Biochemist: The target is a putative adhesin from Escherichia coli.

Target sequence: MLFAKGNAPVTFHKLTTSNLTGQGGTINMRVRLDGSNTSDQLVINGGQATGKTWLAFTNVGNSNLGVATSGQGIRVVDAQNGATTEEGAFALSRPLQAGAFNYTLNRDSDEDWYLRQ

Starting minibinder: MKKPQVRLSTVEDGKTKYYAIYLEKLSDKIARVYIYFRNSKEEKPKLIKQFDTEIDSDGNVDLSKFPLFDGIGFKVPN

Predicted structure:
């Protein structure tokens, strides 16, 4: 046997918009809770995120055991080029857990949103 | 008119384009996706894409058939 193929890599994606006006819907995004700090992202480029959007995260890491986040955590909403996000624009639709870790969704002063434990 | 899941805008060639996404549950396994488009807030929305797709085990649909939304799932309302 020369080589065995493992699991296909998960390719993360970005939804890029100028403005996002939440209407109470739920967006499902994928995340690795294994210390790699990688995920799908919502990108707000130059506009505003307003209204209410629920975020549901699916852990696609190699383990159901979590890792404490480092630094600001896992960036899941990226506000670029002067974009703003309202403080209530996003919230978790369900608890996000891996092993002993419970992750929260947090808005930082740079308008970005992070998963952090 | 039903309430959309989300309204989005993008800037294309210096002009703002507007999208609205609606989801309709057809069965426990199938949802219908509607994507509306406007060149300005004053225009009547135009349906530009409609397709049926599977609802996954978490209640989500994959919108990758429309390139703007590649890779991001939306939860079908109850």

Structural biologist: All structures and binding outcomes here are computed predictions, not measurements.

Biochemist: What does Lys3Gln do to the binder in the first trial?

Structural biologist: It is predicted to be tolerated, without a gain, so the starting design remains the parent sequence, the best so far on which each trial builds. Lys3, in the binder's first strand, rests against target Gln23 and hydrogen-bonds to its backbone. Gln3 cannot be placed reliably, so what replaces those contacts is unclear.

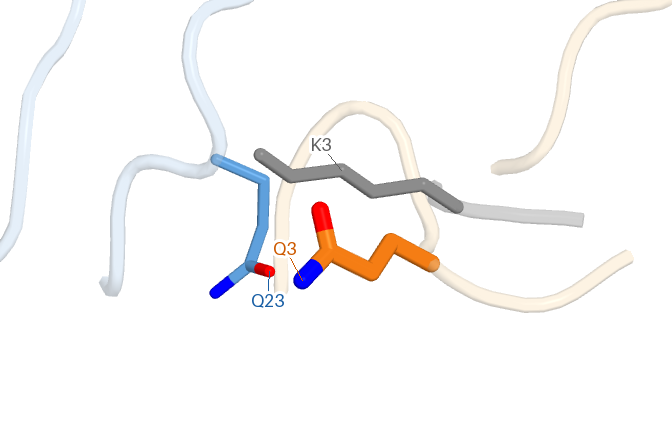
Lys3Gln near target Gln23, with the old side chain in gray, the new one in orange and the target in blue. Dashes in these pictures mark polar contacts in a single prediction; the text follows the consensus of the predictions, so the two can differ.

Biochemist: What about Ser9Leu, further along that strand?

Structural biologist: It is predicted to diminish binding and is dropped. Ser9 makes backbone hydrogen bonds with target Thr17, Ser18 and Asn19, and its hydroxyl also bonds to Asn19. Leucine lacks that hydroxyl, a plausible cause, though its own position is too uncertain to confirm this.

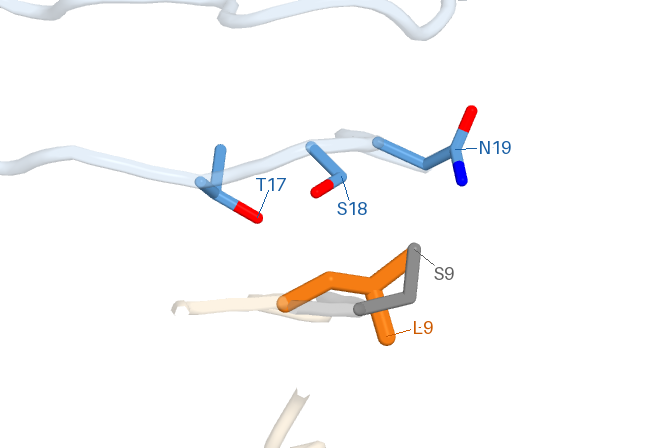
Ser9Leu beside target Thr17, Ser18 and Asn19.

Biochemist: How does the pair Val6Leu/Phe74Met fare?

Structural biologist: The modelled interaction gets much stronger, and this becomes the parent sequence. Leu6 sits against target Leu20, as valine does. In the sixth strand, Phe74 leans on target Ile27, whereas Met74 only grazes Thr26, Ile27 and Asn28. Binder Ser9 loses its bond to target Thr17, and binder Lys75 is no longer close to the like charge of target Arg94. Less repulsion may help, but this trial cannot divide the credit between the mutations.

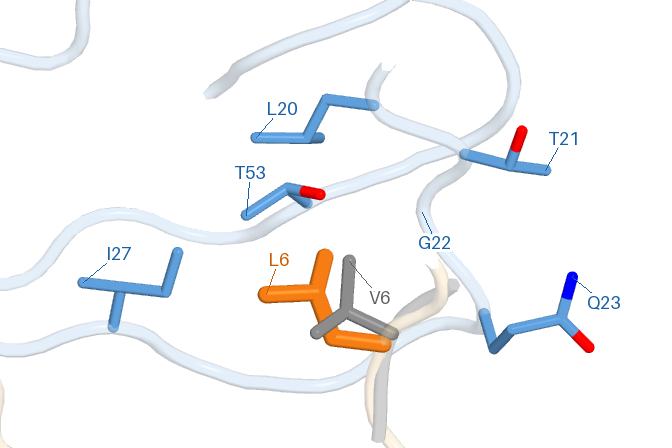
Val6Leu among target residues including Leu20, Ile27 and Thr53.

Biochemist: What happens with Arg7Phe?

Structural biologist: It is predicted to boost binding and is carried forward. Both residues pair with the backbone of target Thr21 and touch Gln23, but the ring also lies against Thr21. Nearby, binder Pro4 trades packing for a hydrogen bond to target Gln23, while binder Gln5 gains a backbone bond with Gln23 and contact with Gly25. The ring probably covers the nonpolar parts of these polar side chains and helps the strand settle.

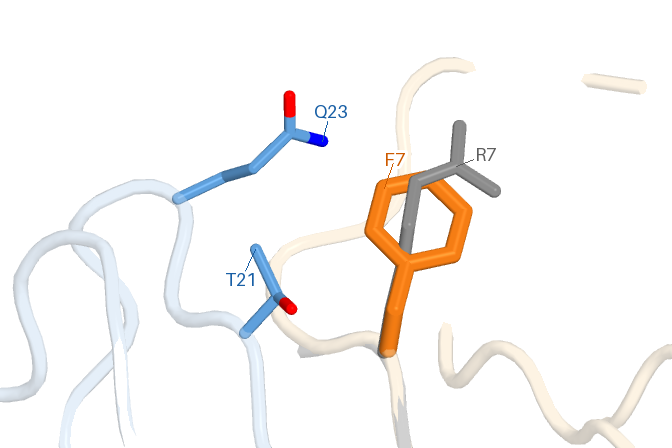
Arg7Phe with target Thr21 and Gln23.

Biochemist: And the charge reversal Lys75Glu?

Structural biologist: The modelled interaction gets stronger, so Glu75 joins the parent sequence. It keeps lysine's backbone pairing and packing with target Thr26, and adds contact with Asn28 and a salt bridge to Arg94. Facing that arginine with an opposite charge is the likely benefit.

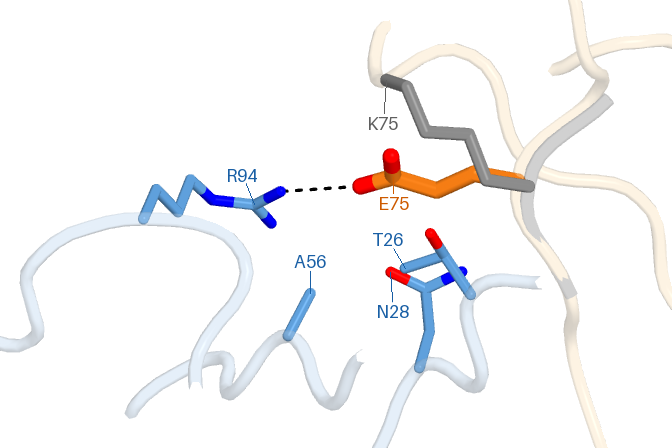
Lys75Glu with target Thr26, Asn28, Ala56 and Arg94.

Biochemist: What comes of Leu6Tyr/Gly73Asp?

Structural biologist: The pair is predicted to be severely damaging and is discarded. In the parent sequence, Leu6 touches target Leu20, and Gly73 pairs with the backbone of target Asn28. Neither replacement has a dependable modelled position, so the contacts cannot show which is responsible.

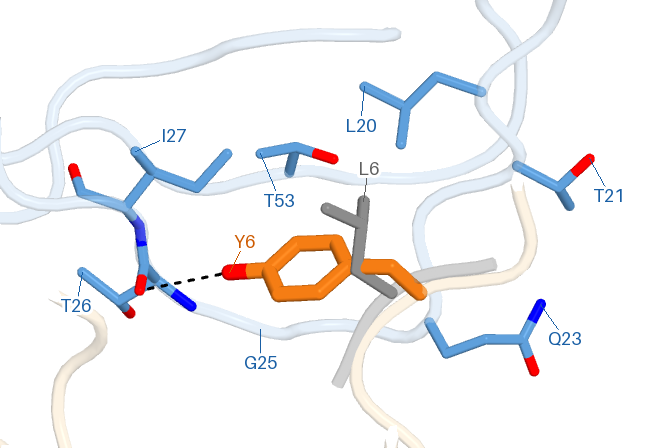
Leu6Tyr amid target residues including Leu20, Gly25 and Ile27.

Biochemist: Suppose Leu6Val restores the original residue there?

Structural biologist: Predicted binding is about the same, and Leu6 stays. Valine still reaches target Leu20, although binder Asn60 loses a hydrogen bond to target Asn28. Either aliphatic side chain seems adequate, which suggests that Met74 matters more in the earlier pair.

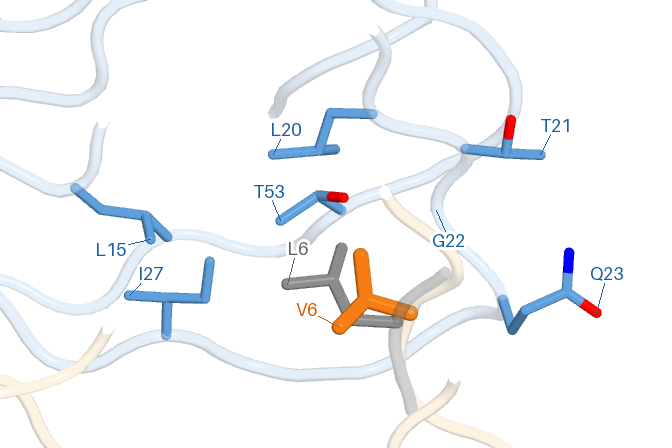
Leu6Val near target Leu15, Leu20 and Ile27.

Biochemist: How about Gln5Ile/Gly73Asp?

Structural biologist: This is predicted to diminish binding, so neither is kept. Binder Gln5 pairs with the backbones of target Gln23 and Gly25 and lies against Gly25, while Ile5 retains only the Gln23 bond. Asp73 preserves glycine's backbone bond to target Asn28. The lost contacts point to position 5, though both mutations could contribute.

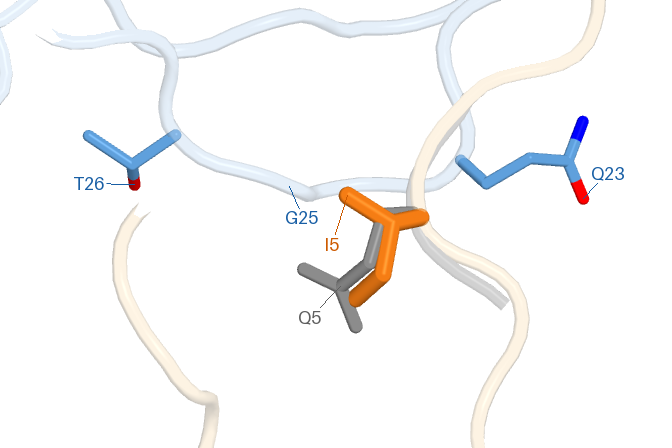
Gln5Ile beside target Gln23, Gly25 and Thr26.

Biochemist: What does Gln5Ser do?

Structural biologist: The modelled interaction gets far weaker, and Gln5 stays. Serine merely brushes target Gln23, Gly24 and Gly25, without glutamine's backbone bonds or packing. The longer side chain may help hold the binder's backbone against this target loop.

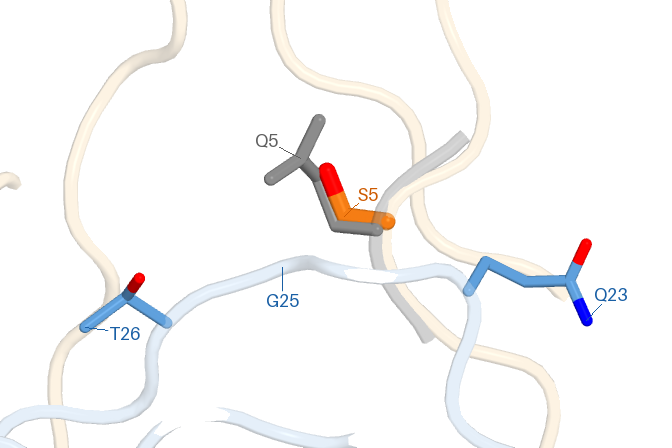
Gln5Ser with target Gln23, Gly25 and Thr26.

Biochemist: And Asp62Met, in the fifth strand?

Structural biologist: It is predicted to be neutral and is not adopted. Neither residue makes lasting contact with the target, which probably explains the indifference. The hydrogen bond from binder Asn60 to target Asn28 disappears, again at no evident cost.

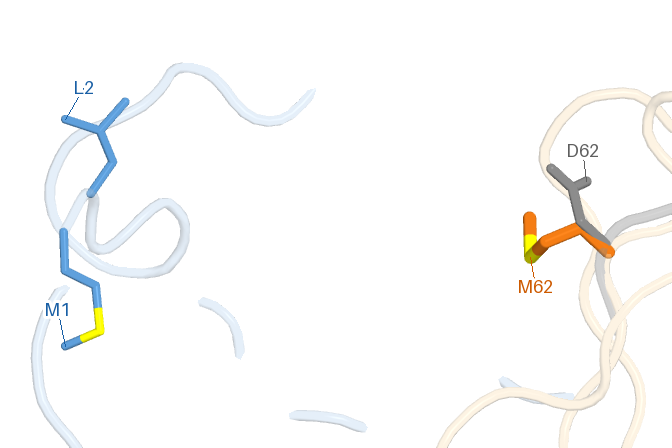
Asp62Met with target Met1 and Leu2.

Biochemist: What is the effect of adding a hydroxyl with Phe69Tyr?

Structural biologist: It is predicted to be damaging, so Phe69 remains. Either ring, on a binder loop, rests on target Leu15. Elsewhere, binder Leu8 gains contact with target Leu20, and binder Ser9 gains a bond to Thr17 but loses one to the Asn19 backbone. A polar hydroxyl may suit this nonpolar spot poorly, though the mixed changes give no clear cause.

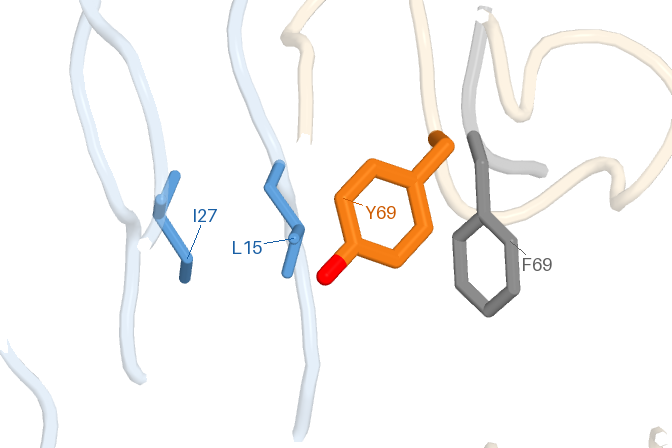
Phe69Tyr near target Leu15 and Ile27.

Biochemist: Where does Leu6Phe lead?

Structural biologist: It is predicted to diminish binding sharply and is rejected. The ring keeps leucine's contact with target Leu20 and also reaches Gly25 and Ile27, while binder Phe7 gains contact with target Thr21. Added contacts do not explain a loss. My inference is that an aromatic ring is too bulky here, which would also fit the Tyr6 pair.

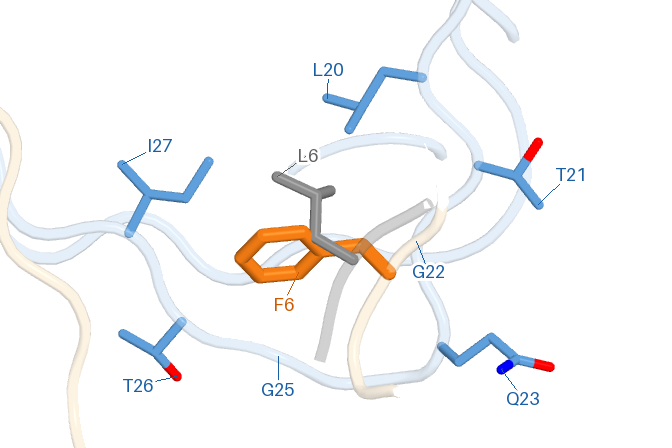
Leu6Phe among target residues including Leu20, Gly25 and Ile27.

Biochemist: Gln5Asn keeps the amide on a shorter side chain. How does it do?

Structural biologist: The modelled interaction gets much weaker, and the parent sequence stands. Asn5 retains the backbone bonds to target Gln23 and Gly25 but no longer nestles against Gly25. Isoleucine and serine lose that contact too, so glutamine's reach appears to matter beyond backbone pairing.

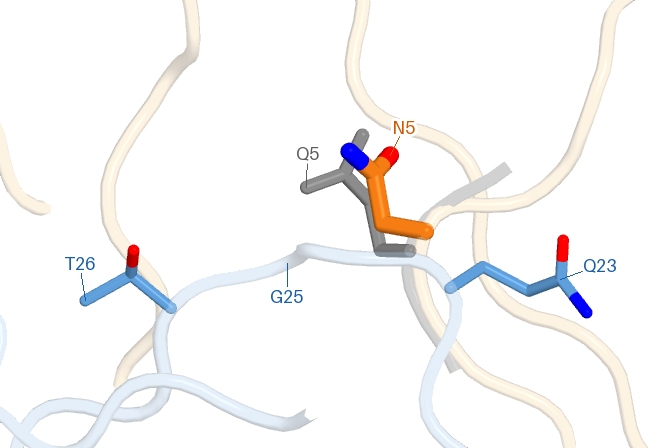
Gln5Asn next to target Gln23, Gly25 and Thr26.

Biochemist: What about Phe7Ala?

Structural biologist: It is predicted to be highly damaging and is not kept. Alanine maintains the backbone bond to target Thr21 but gives up the ring's contact with Gln23, and binder Gln5 loses its backbone bond to that same residue. This supports the idea that the ring steadies the neighboring stretch of strand.

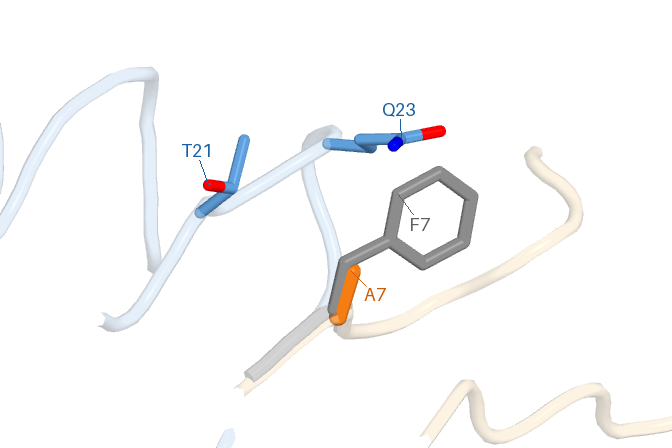
Phe7Ala with target Thr21 and Gln23.

Biochemist: And Thr10Phe?

Structural biologist: Predicted binding hardly moves, so Thr10 stays. Threonine only skims target Thr16 and Ser18, whereas phenylalanine settles on Thr17. Binder Leu8 gains contact with target Leu20 and binder Ser9 bonds to Thr17, but binder Phe69 leaves target Leu15. The gains and the loss may cancel.

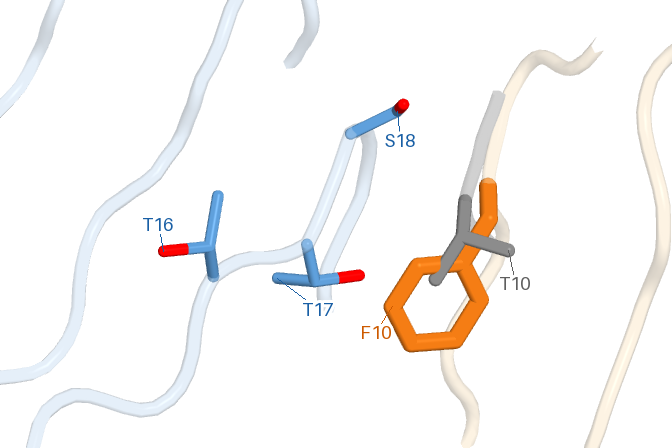
Thr10Phe beside target Thr16, Thr17 and Ser18.

Biochemist: What does Pro4Leu/Phe7Ala give?

Structural biologist: The pair is predicted to be tolerated, about level with the parent sequence, which is retained. Leu4 touches target Gln23 as proline does, and Ala7 again keeps only the backbone bond to target Thr21. Since Phe7Ala alone fares so poorly, Leu4 appears to compensate. Binder Gln5 keeps its Gln23 bond this time, but the contacts do not reveal how leucine helps.

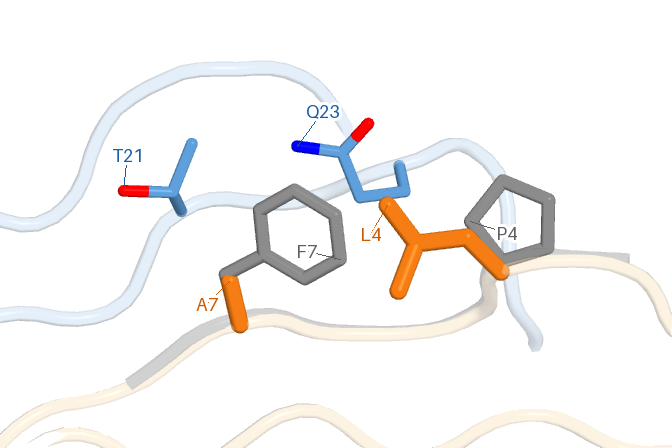
Pro4Leu/Phe7Ala with target Thr21 and Gln23.

Biochemist: How does Gly73Asp behave by itself?

Structural biologist: The modelled interaction is essentially unchanged, and Gly73 stays. The backbone bond to target Asn28 survives, although binder Asn60 loses its hydrogen bond to that residue. That makes Tyr6 and Ile5 the likelier causes of the losses in the earlier pairs.

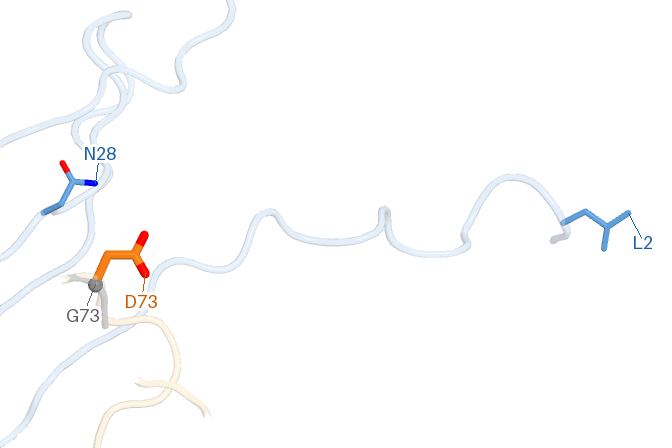
Gly73Asp near target Leu2 and Asn28.

Biochemist: What about the double reversion Leu6Val/Met74Phe?

Structural biologist: It is predicted to diminish binding and is set aside. Val6 still meets target Leu20. Met74 lies against target Gly25 and Thr26 in the parent sequence, whereas Phe74 contacts Ile27, and binder Leu68 picks up target Leu15. Because Leu6Val alone is neutral, the loss points to position 74, where flexible methionine may fit better than a rigid ring.

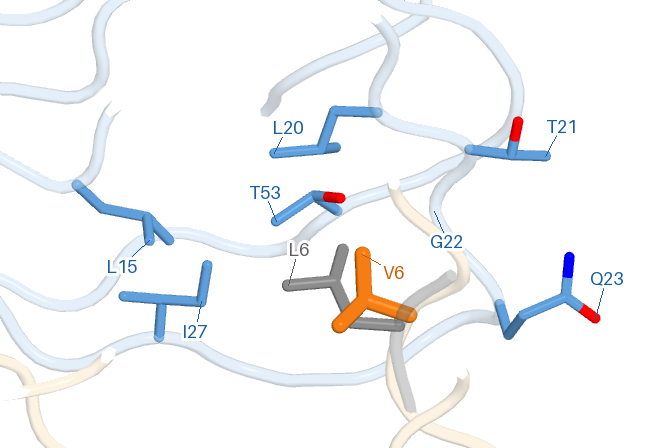
Leu6Val amid target residues including Leu15, Leu20 and Ile27.

Biochemist: And Asn60Phe?

Structural biologist: The modelled interaction gets weaker, so Asn60 remains. This fifth-strand asparagine touches target Asn28 and hydrogen-bonds to it. Phenylalanine spreads across target Asn28, Ala56 and Arg94 without that bond. Other trials lose the bond harmlessly, so a bulky ring in largely polar surroundings is the more plausible problem.

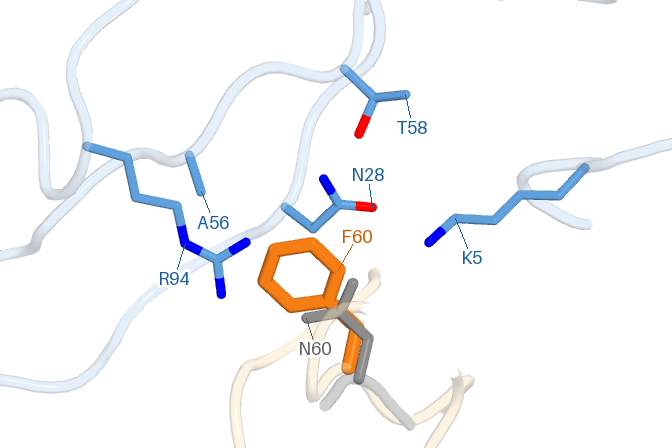
Asn60Phe with target residues including Asn28, Ala56 and Arg94.

Biochemist: Which design comes out best overall?

Structural biologist: The one carrying Val6Leu/Arg7Phe/Phe74Met/Lys75Glu. It is predicted to bind far better than the start, and its interface is modelled with confidence.

Final sequence: MKKPQLFLSTVEDGKTKYYAIYLEKLSDKIARVYIYFRNSKEEKPKLIKQFDTEIDSDGNVDLSKFPLFDGIGMEVPN

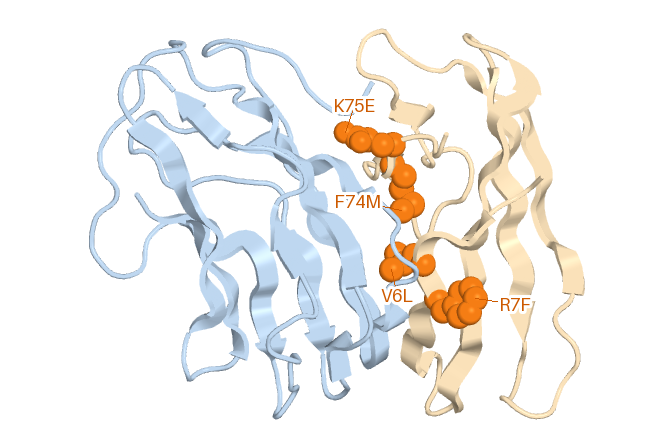
The whole final complex, with the target in pale blue, the binder in pale orange and the side chains that differ from the start as orange spheres.

Biochemist: So what does this target want from a binder?

Structural biologist: The predictions favor two binder strands that pair with the target's backbone. The first runs along target Ser18, Asn19, Thr21, Gln23 and Gly25, and the sixth along Thr26 and Asn28. Side chains still count, since several mutations keep their own backbone bonds and yet weaken predicted binding.

On the binder's first strand, the predictions favor glutamine at 5 to reach target Gly25, and leucine or valine at 6 against target Leu20. They favor phenylalanine at 7 over target Gln23, although alanine passes when accompanied by Leu4, and serine at 9 to hydrogen-bond with target Asn19. On the sixth strand, they prefer flexible methionine at 74 and a negatively charged glutamate at 75 facing target Arg94. Binder Phe69 on target Leu15 and binder Asn60 beside target Asn28 support these strands, while positions 3, 10, 62 and 73 each accept the one replacement tried.

The predictions argue against aromatic rings at binder positions 6, 60 and 74, shorter or branched replacements for Gln5, alanine alone at 7, leucine at 9 and tyrosine at 69. A side chain that fits its spot appears to serve better than one that simply touches more of the target.